Shaping a nanobody against ThiS

The starting design is a 125-residue nanobody for which modelling finds no dependable placement on its target, the sulfur carrier protein ThiS from Bacteroidota.

Target sequence: MEVLVNNELYAVQQGTTIAALLQFIQITTHKGIAVAINNQVIPKASWADKPLNNADNVTIIRATQGG

Starting nanobody: QVQLQESGGGLVQPGGSLRLSCAASGFTFSTHDTGWFRQAPGKEREFVAASSRSSGITNYADSVKGRFTISTDNAKNTVYLQMNSLNSGDTAVYYCAASPRYVVEPGVRSFYDYWGQGTQVTVSS

Computed backbone of the complex, before any changes:
């Protein structure tokens, strides 16, 4: 299946979770990161259990760090 | 038309080296994730190496780590596989693959949309 991540098309396995997606694209630090699916922010507590669906629009937002 | 064409295969002695090339037409490798797969007689096509177009991150099958290197020359629109310290277990048809999508699991061959016809590599005693 495929999903959009920050407007780029990604090939993912069926049943891929938000947490798995982040790991595959090498976002290993979740500090300062928010994730939205189809413009709905998903709490970090749900990332391990929230599966993506085909054609989901995933937005990954990095908070600006100090400095 | 989208095409991938492998070249550089051949007969090589154990311990030898060989460099495979994969030239693309109809798209540029700068906008595609790429991989190399191989298929030995009587076996399924297996993952060898992959390169991400955005991060430059490479992945290798355990059986080839330290011996094989994937690289990309965007100016020539060509992907290479440098194969060193070859042994008989490396005998296979080698396939170049590409996807316009970001491939999150590079070992999953169904994530690649374009495939070459393959080039034979034979390691003989």
């Amino acid at each position: 299946m495929e999903v959009l991540v920050n407007n780029e098309l990604y090939a993912v396995q069926q049943g891929t979770t938000i947490a798995a997606l982040l790991q595959f694209i090498q976002i290993t630090t979740h500090k300062g990161i928010a994730v939205a699916i189809n413009n709905q922010v998903i709490p970090k507590a749900s990332w391990a259990d929230k599966p993506l669906n085909n054609a989901d629009n995933v937005t990954i937002i990095r908070a600006t760090q100090g400095g | 038309q989208v095409q991938l064409q492998e070249s550089g295969g051949g007969l090589v002695q154990p311990g030898g080296s060989l460099r495979l090339s994969c030239a693309a037409s109809g798209f540029t490798f700068s906008t595609h994730d790429t991989g190399w797969f191989r298929q030995a007689p009587g076996k399924e096509r297996e993952f060898v190496a992959a390169s991400s177009r955005s991060s430059g991150i490479t992945n290798y099958a355990d059986s080839v780590k330290g011996r094989f290197t994937i690289s990309t020359d965007n100016a020539k629109n060509t992907v290479y596989l440098q194969m060193n310290s070859l042994n008989s277990g490396d005998t296979a048809v080698y396939y170049c693959a590409a996807s316009p999508r970001y491939v999150v699991e590079p070992g999953v061959r169904s994530f690649y949309d374009y495939w070459g016809q393959g080039t034979q590599v034979t390691v003989s005693s």

All structures and binding outcomes here are predictions from modelled interfaces, not measurements. Numbering runs sequentially along each chain, without an antibody scheme. Replacements are always in the binder, and each variant is compared with the baseline, the best design so far.

1. Problem: Binder R101 and Y102, in CDR3, have no assignable contacts yet. What does R101M/Y102N do? Solution: It is predicted to diminish binding. The nanobody still lacks a reliable pose, and the two effects cannot be separated.

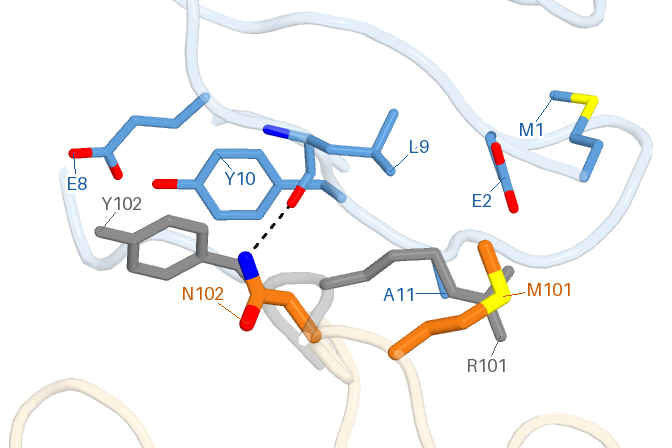
R101M/Y102N near target M1, E2 and E8 through A11, with old side chains gray, new ones orange and target residues blue. Only one of the repeated predictions is pictured each time, with dashes for its possible hydrogen bonds; the text follows the consensus of the predictions, so the two can differ.

2. Problem: What if only the unplaced tyrosine changes, through Y102P? Solution: This variant comes out behind in the prediction. Proline restricts the loop and removes a backbone hydrogen-bond donor, but without a settled pose, no contacts explain the result.

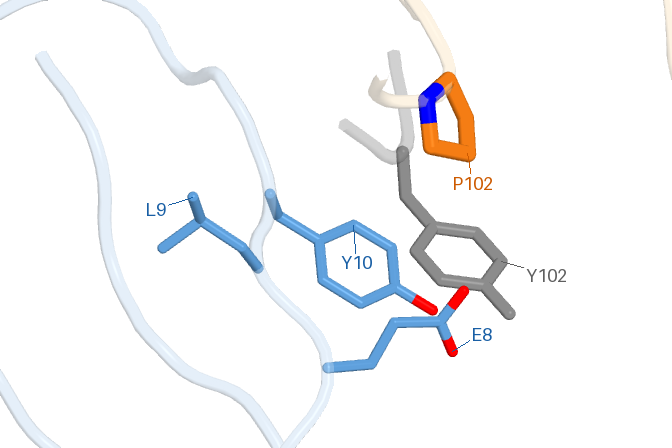
Y102P with target E8, L9 and Y10.

3. Problem: Binder E105, also in CDR3, has no known partner either. How does Y102P/E105D fare? Solution: The pair is predicted to diminish binding. Placement stays uncertain, and the shorter acid does not rescue the proline variant.

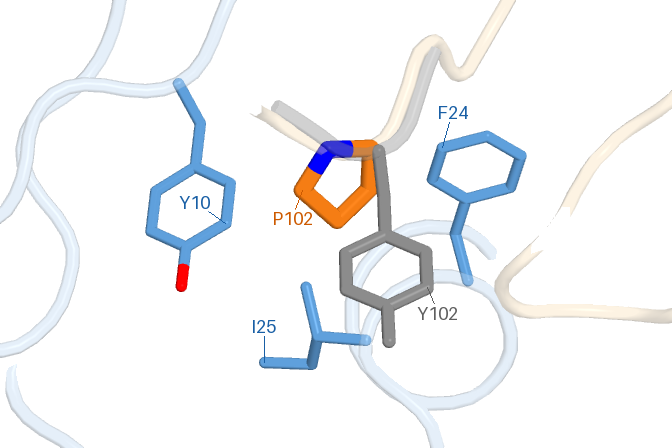
Y102P with target Y10, F24 and I25, the old binder overlaid on the new pose.

4. Problem: Y102H trades the same tyrosine for a smaller ring. What follows? Solution: It is predicted to boost binding and becomes the baseline. A pose emerges in which binder H102 hydrogen-bonds to target E8, rests against Y10 and pairs backbone to backbone with strand residues L9 and A11. Histidine plausibly has the size and polarity to reach the acid while letting the backbones meet, a pairing that proline would hinder.

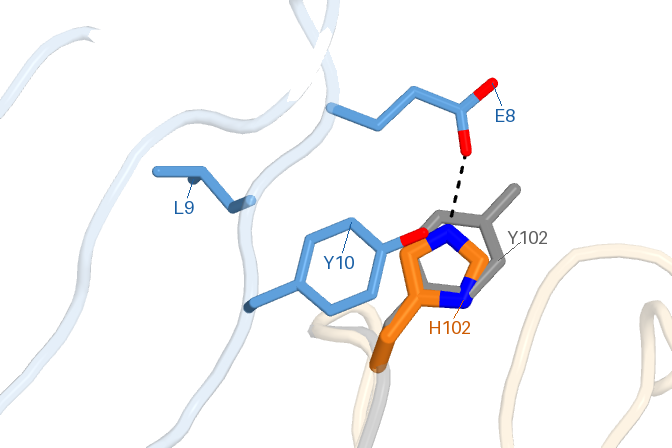
Y102H with target E8, L9 and Y10.

5. Problem: Binder R101 now forms a salt bridge with target E2 and lies against E2, L9 and A11, while binder V108 in CDR3 grazes target Q13. What about R101Y/V108F? Solution: The variant falls far behind in the prediction. Its pose is no longer dependable. Lost charge or added bulk could be responsible.

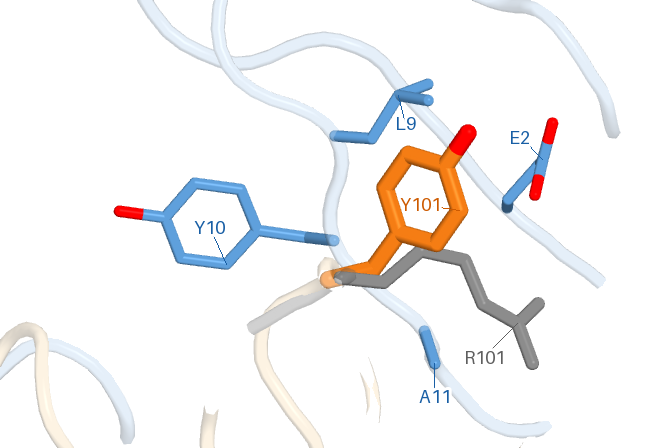
R101Y with target E2, L9, Y10 and A11, the variant overlaid on the earlier pose.

6. Problem: How does R101F alone do in place of the arginine that pairs with target E2? Solution: It is predicted to diminish binding sharply. Again no reliable pose remains. Phenylalanine offers packing surface but no positive charge, suggesting that the salt bridge helps anchor the loop.

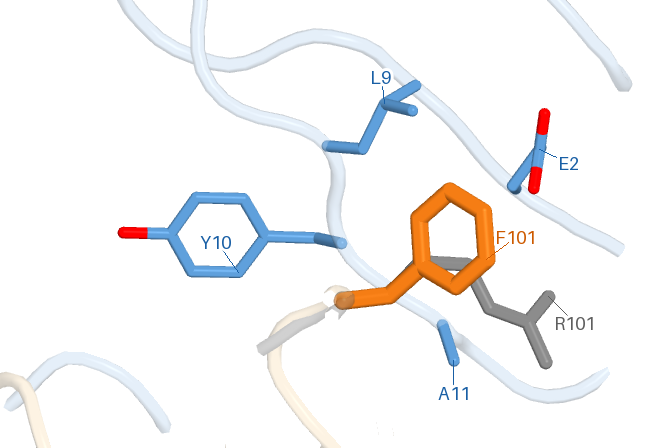
R101F with target E2, L9, Y10 and A11, the variant overlaid on the earlier pose.

7. Problem: Binder E105 hydrogen-bonds to target Q13 and leans on Q13 and F24. What does shortening it with E105D do? Solution: Predicted binding is about unchanged, so the baseline stays. D105 keeps only the packing against Q13, while binder V104 gains contact with target A11. The gain may offset the losses.

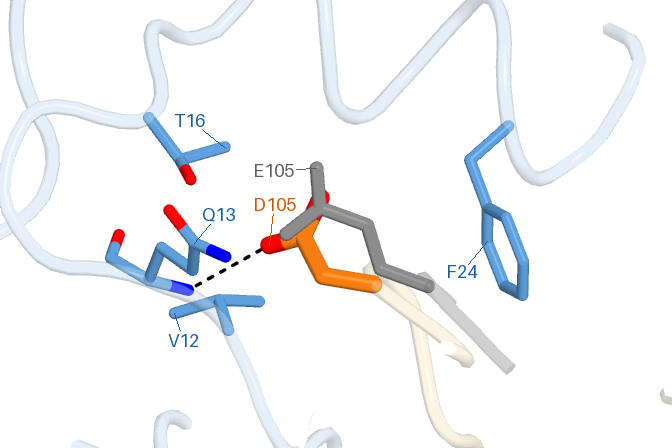
E105D with target V12, Q13, T16 and F24.

8. Problem: R101P puts a rigid ring where arginine touches target E2, L9 and A11. How does the loop respond? Solution: This variant comes out far behind in the prediction. It cannot be placed with confidence. Proline probably shares phenylalanine's inability to pair with E2, and may also distort the adjoining backbone.

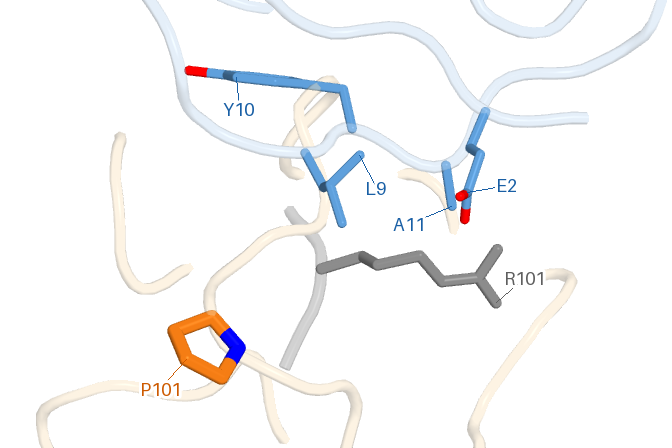
R101P with target E2, L9, Y10 and A11, the variant overlaid on the earlier pose.

9. Problem: R101L/E105Q removes two charges, one facing target E2 and the other beside target Q13 and F24. What is the net effect? Solution: The combination is predicted to diminish binding greatly. The pose becomes uncertain. Losing arginine is the likely cause, given the single replacements at 101, though this variant cannot separate the two changes.

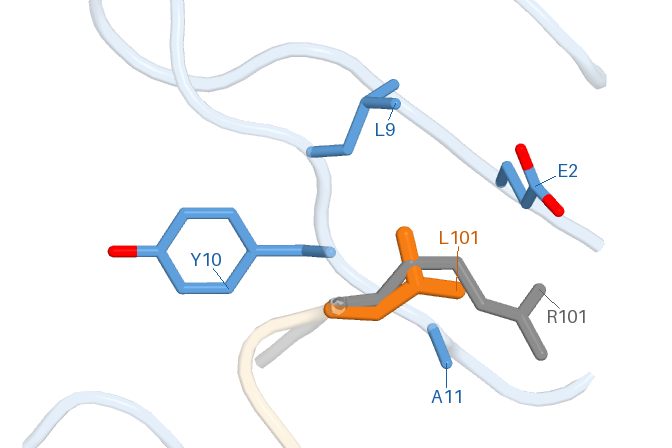
R101L with target E2, L9, Y10 and A11.

10. Problem: Binder S52, in CDR2, has no lasting target contact, and V108 only brushes target Q13. What comes of S52R/V108I? Solution: It comes out ahead in the prediction, and both replacements are carried forward. R52 just reaches target F24 in a helix, and I108 sits more fully against Q13, although binder V104 loses its packing on target V12. Longer side chains may close gaps, but neither can be credited alone.

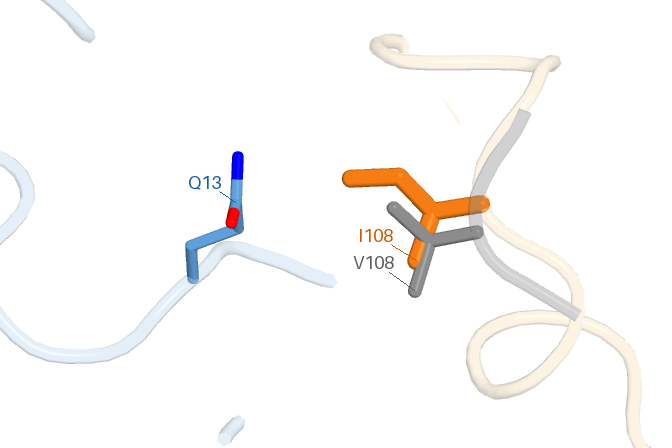
V108I with target Q13.

11. Problem: Binder E105 has been hydrogen-bonding to target Q13 and touching F24. What does E105Q do by itself on this baseline? Solution: It is predicted to boost binding and is kept. Q105 rests on target Q13 and hydrogen-bonds to its backbone and to T16. Binder R52 settles against target F24, and binder V104 gains packing and a backbone hydrogen bond with target A11. The amide keeps glutamate's reach but can donate as well as accept hydrogen bonds, which likely suits this polar loop.

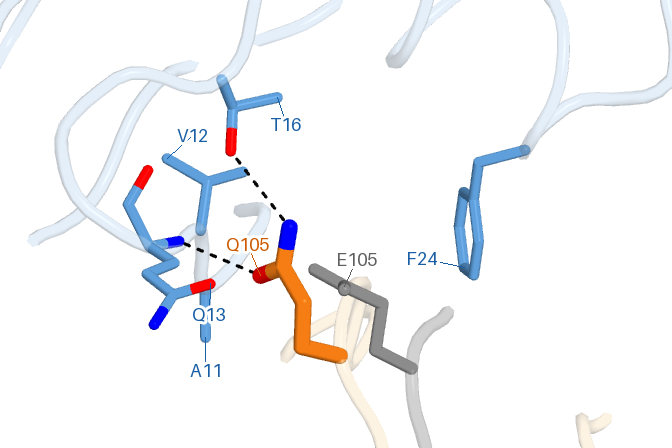
E105Q with target A11, V12, Q13, T16 and F24.

12. Problem: Binder T28, in CDR1, makes no persistent contact with ThiS. Does T28S matter? Solution: The prediction is essentially level, and the baseline stands. Serine makes no steady contact either, so the missing methyl group probably goes unnoticed.

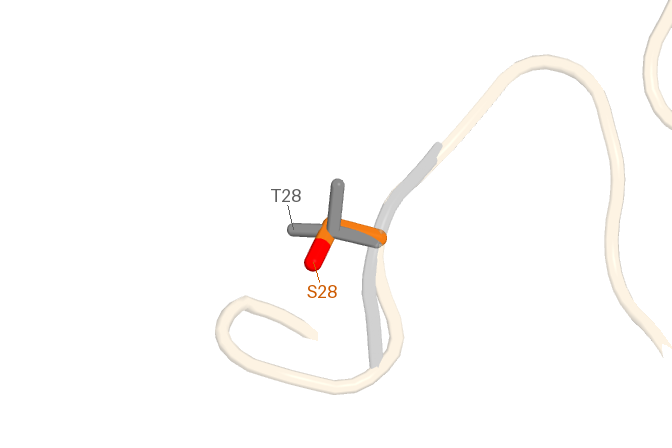
T28S, with no target residue near enough to draw.

13. Problem: Binder R109 lies in CDR3 without a steady target partner. What happens with R109A? Solution: Predicted binding hardly moves, and the replacement is not kept. Alanine also stays clear of the target. An arginine's value evidently depends on what it faces.

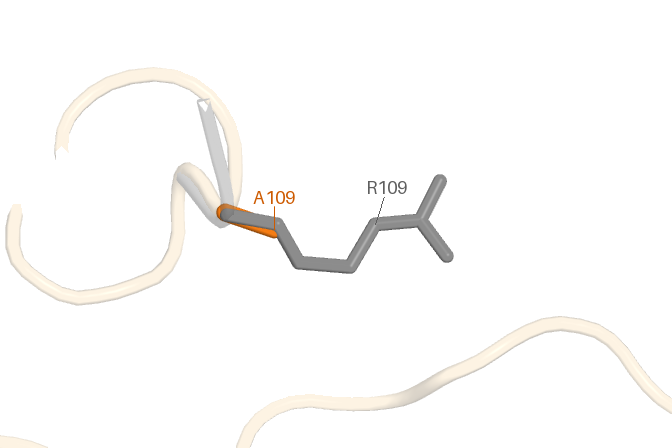
R109A, with no target residue near enough to draw.

14. Problem: Binder Q105 hydrogen-bonds to target T16 and the backbone of Q13. How does the larger Q105Y compare? Solution: It is predicted to diminish binding substantially. Y105 touches target V12 and Q13 and still bonds to T16, but the backbone bond is gone. Since both acids are tolerated here, that loss may matter less than the bulk of a rigid ring.

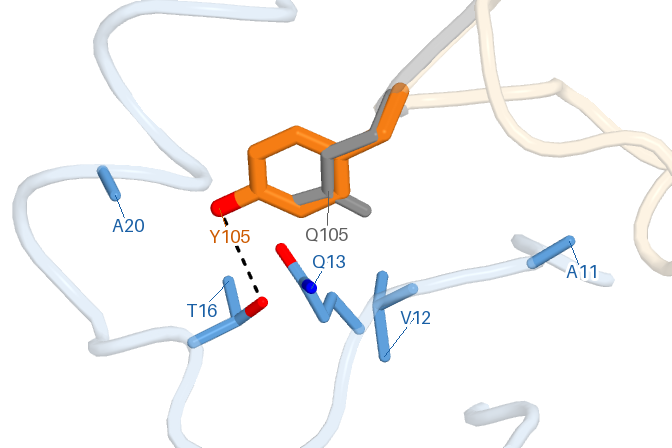
Q105Y with target A11, V12, Q13, T16 and A20.

15. Problem: Binder V103, in CDR3, only skims target A11 and F24. What does the polar replacement V103N bring? Solution: The variant lands far behind in the prediction. The pose shifts, with N103 bonding to the backbones of target L9 and A11 and packing against Y10. Binder I57, N59 and Q105 also gain contacts, but R101 loses its salt bridge to target E2 and its packing on L9 and A11. The new contacts apparently cannot repay the loss of that anchor.

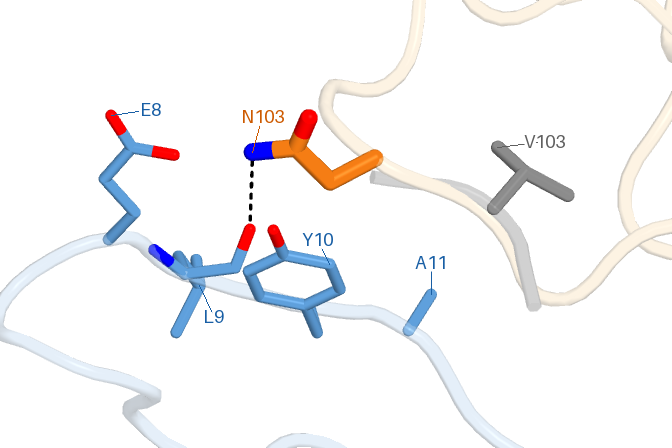
V103N with target E8, L9, Y10 and A11.

16. Problem: Binder S55, in CDR2, lightly touches target Q26. What is the effect of S55V? Solution: It is predicted to diminish binding. V55 holds no steady contact, and binder I57 loses its packing against Q26. A branched, nonpolar side chain may unsettle this part of the loop.

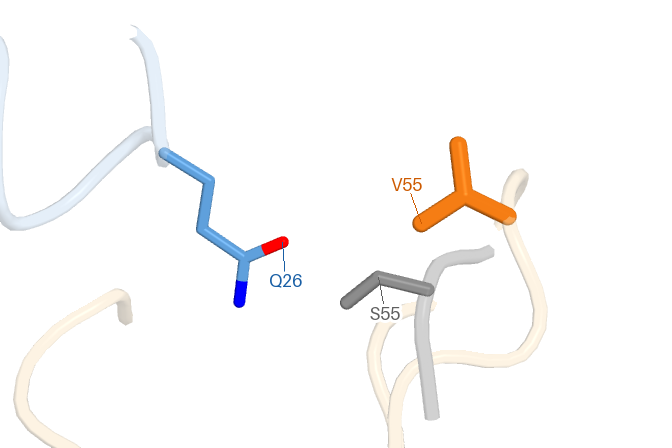
S55V with target Q26.

The best design is variant 11, carrying S52R/Y102H/E105Q/V108I. It comes out far ahead of the start in the prediction, with a moderately confident interface.

Final nanobody: QVQLQESGGGLVQPGGSLRLSCAASGFTFSTHDTGWFRQAPGKEREFVAASRRSSGITNYADSVKGRFTISTDNAKNTVYLQMNSLNSGDTAVYYCAASPRHVVQPGIRSFYDYWGQGTQVTVSS

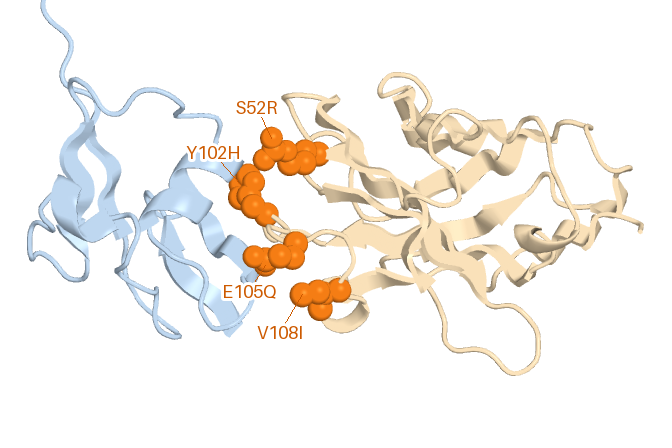
The final complex, with ThiS pale blue, the binder pale orange and side chains that differ from the start as orange spheres.

The predictions favor a CDR3 that runs along the target strand from E8 to V12. Binder 101 needs a long, positive side chain for target E2, and 102 does best with histidine, which bonds to E8 and packs against Y10 and F24. The backbones of binder H102 and V104 pair with the strand, while V104 supplies compact nonpolar packing against target Y10, A11, V12 and F24. At binder 105, a flexible, neutral amide suits target Q13 and T16. Binder I108 and F111 add nonpolar cover around target Q13, though I108 is tested only together with R52. From CDR2, R52 packs against target F24 and bonds to its backbone, and I57 meets target Q26.

The same predictions argue against removing the charge at binder 101, or placing proline at 102, asparagine at 103, tyrosine at 105 or valine at 55. Extra contacts are a poor trade when they displace the salt bridge to target E2.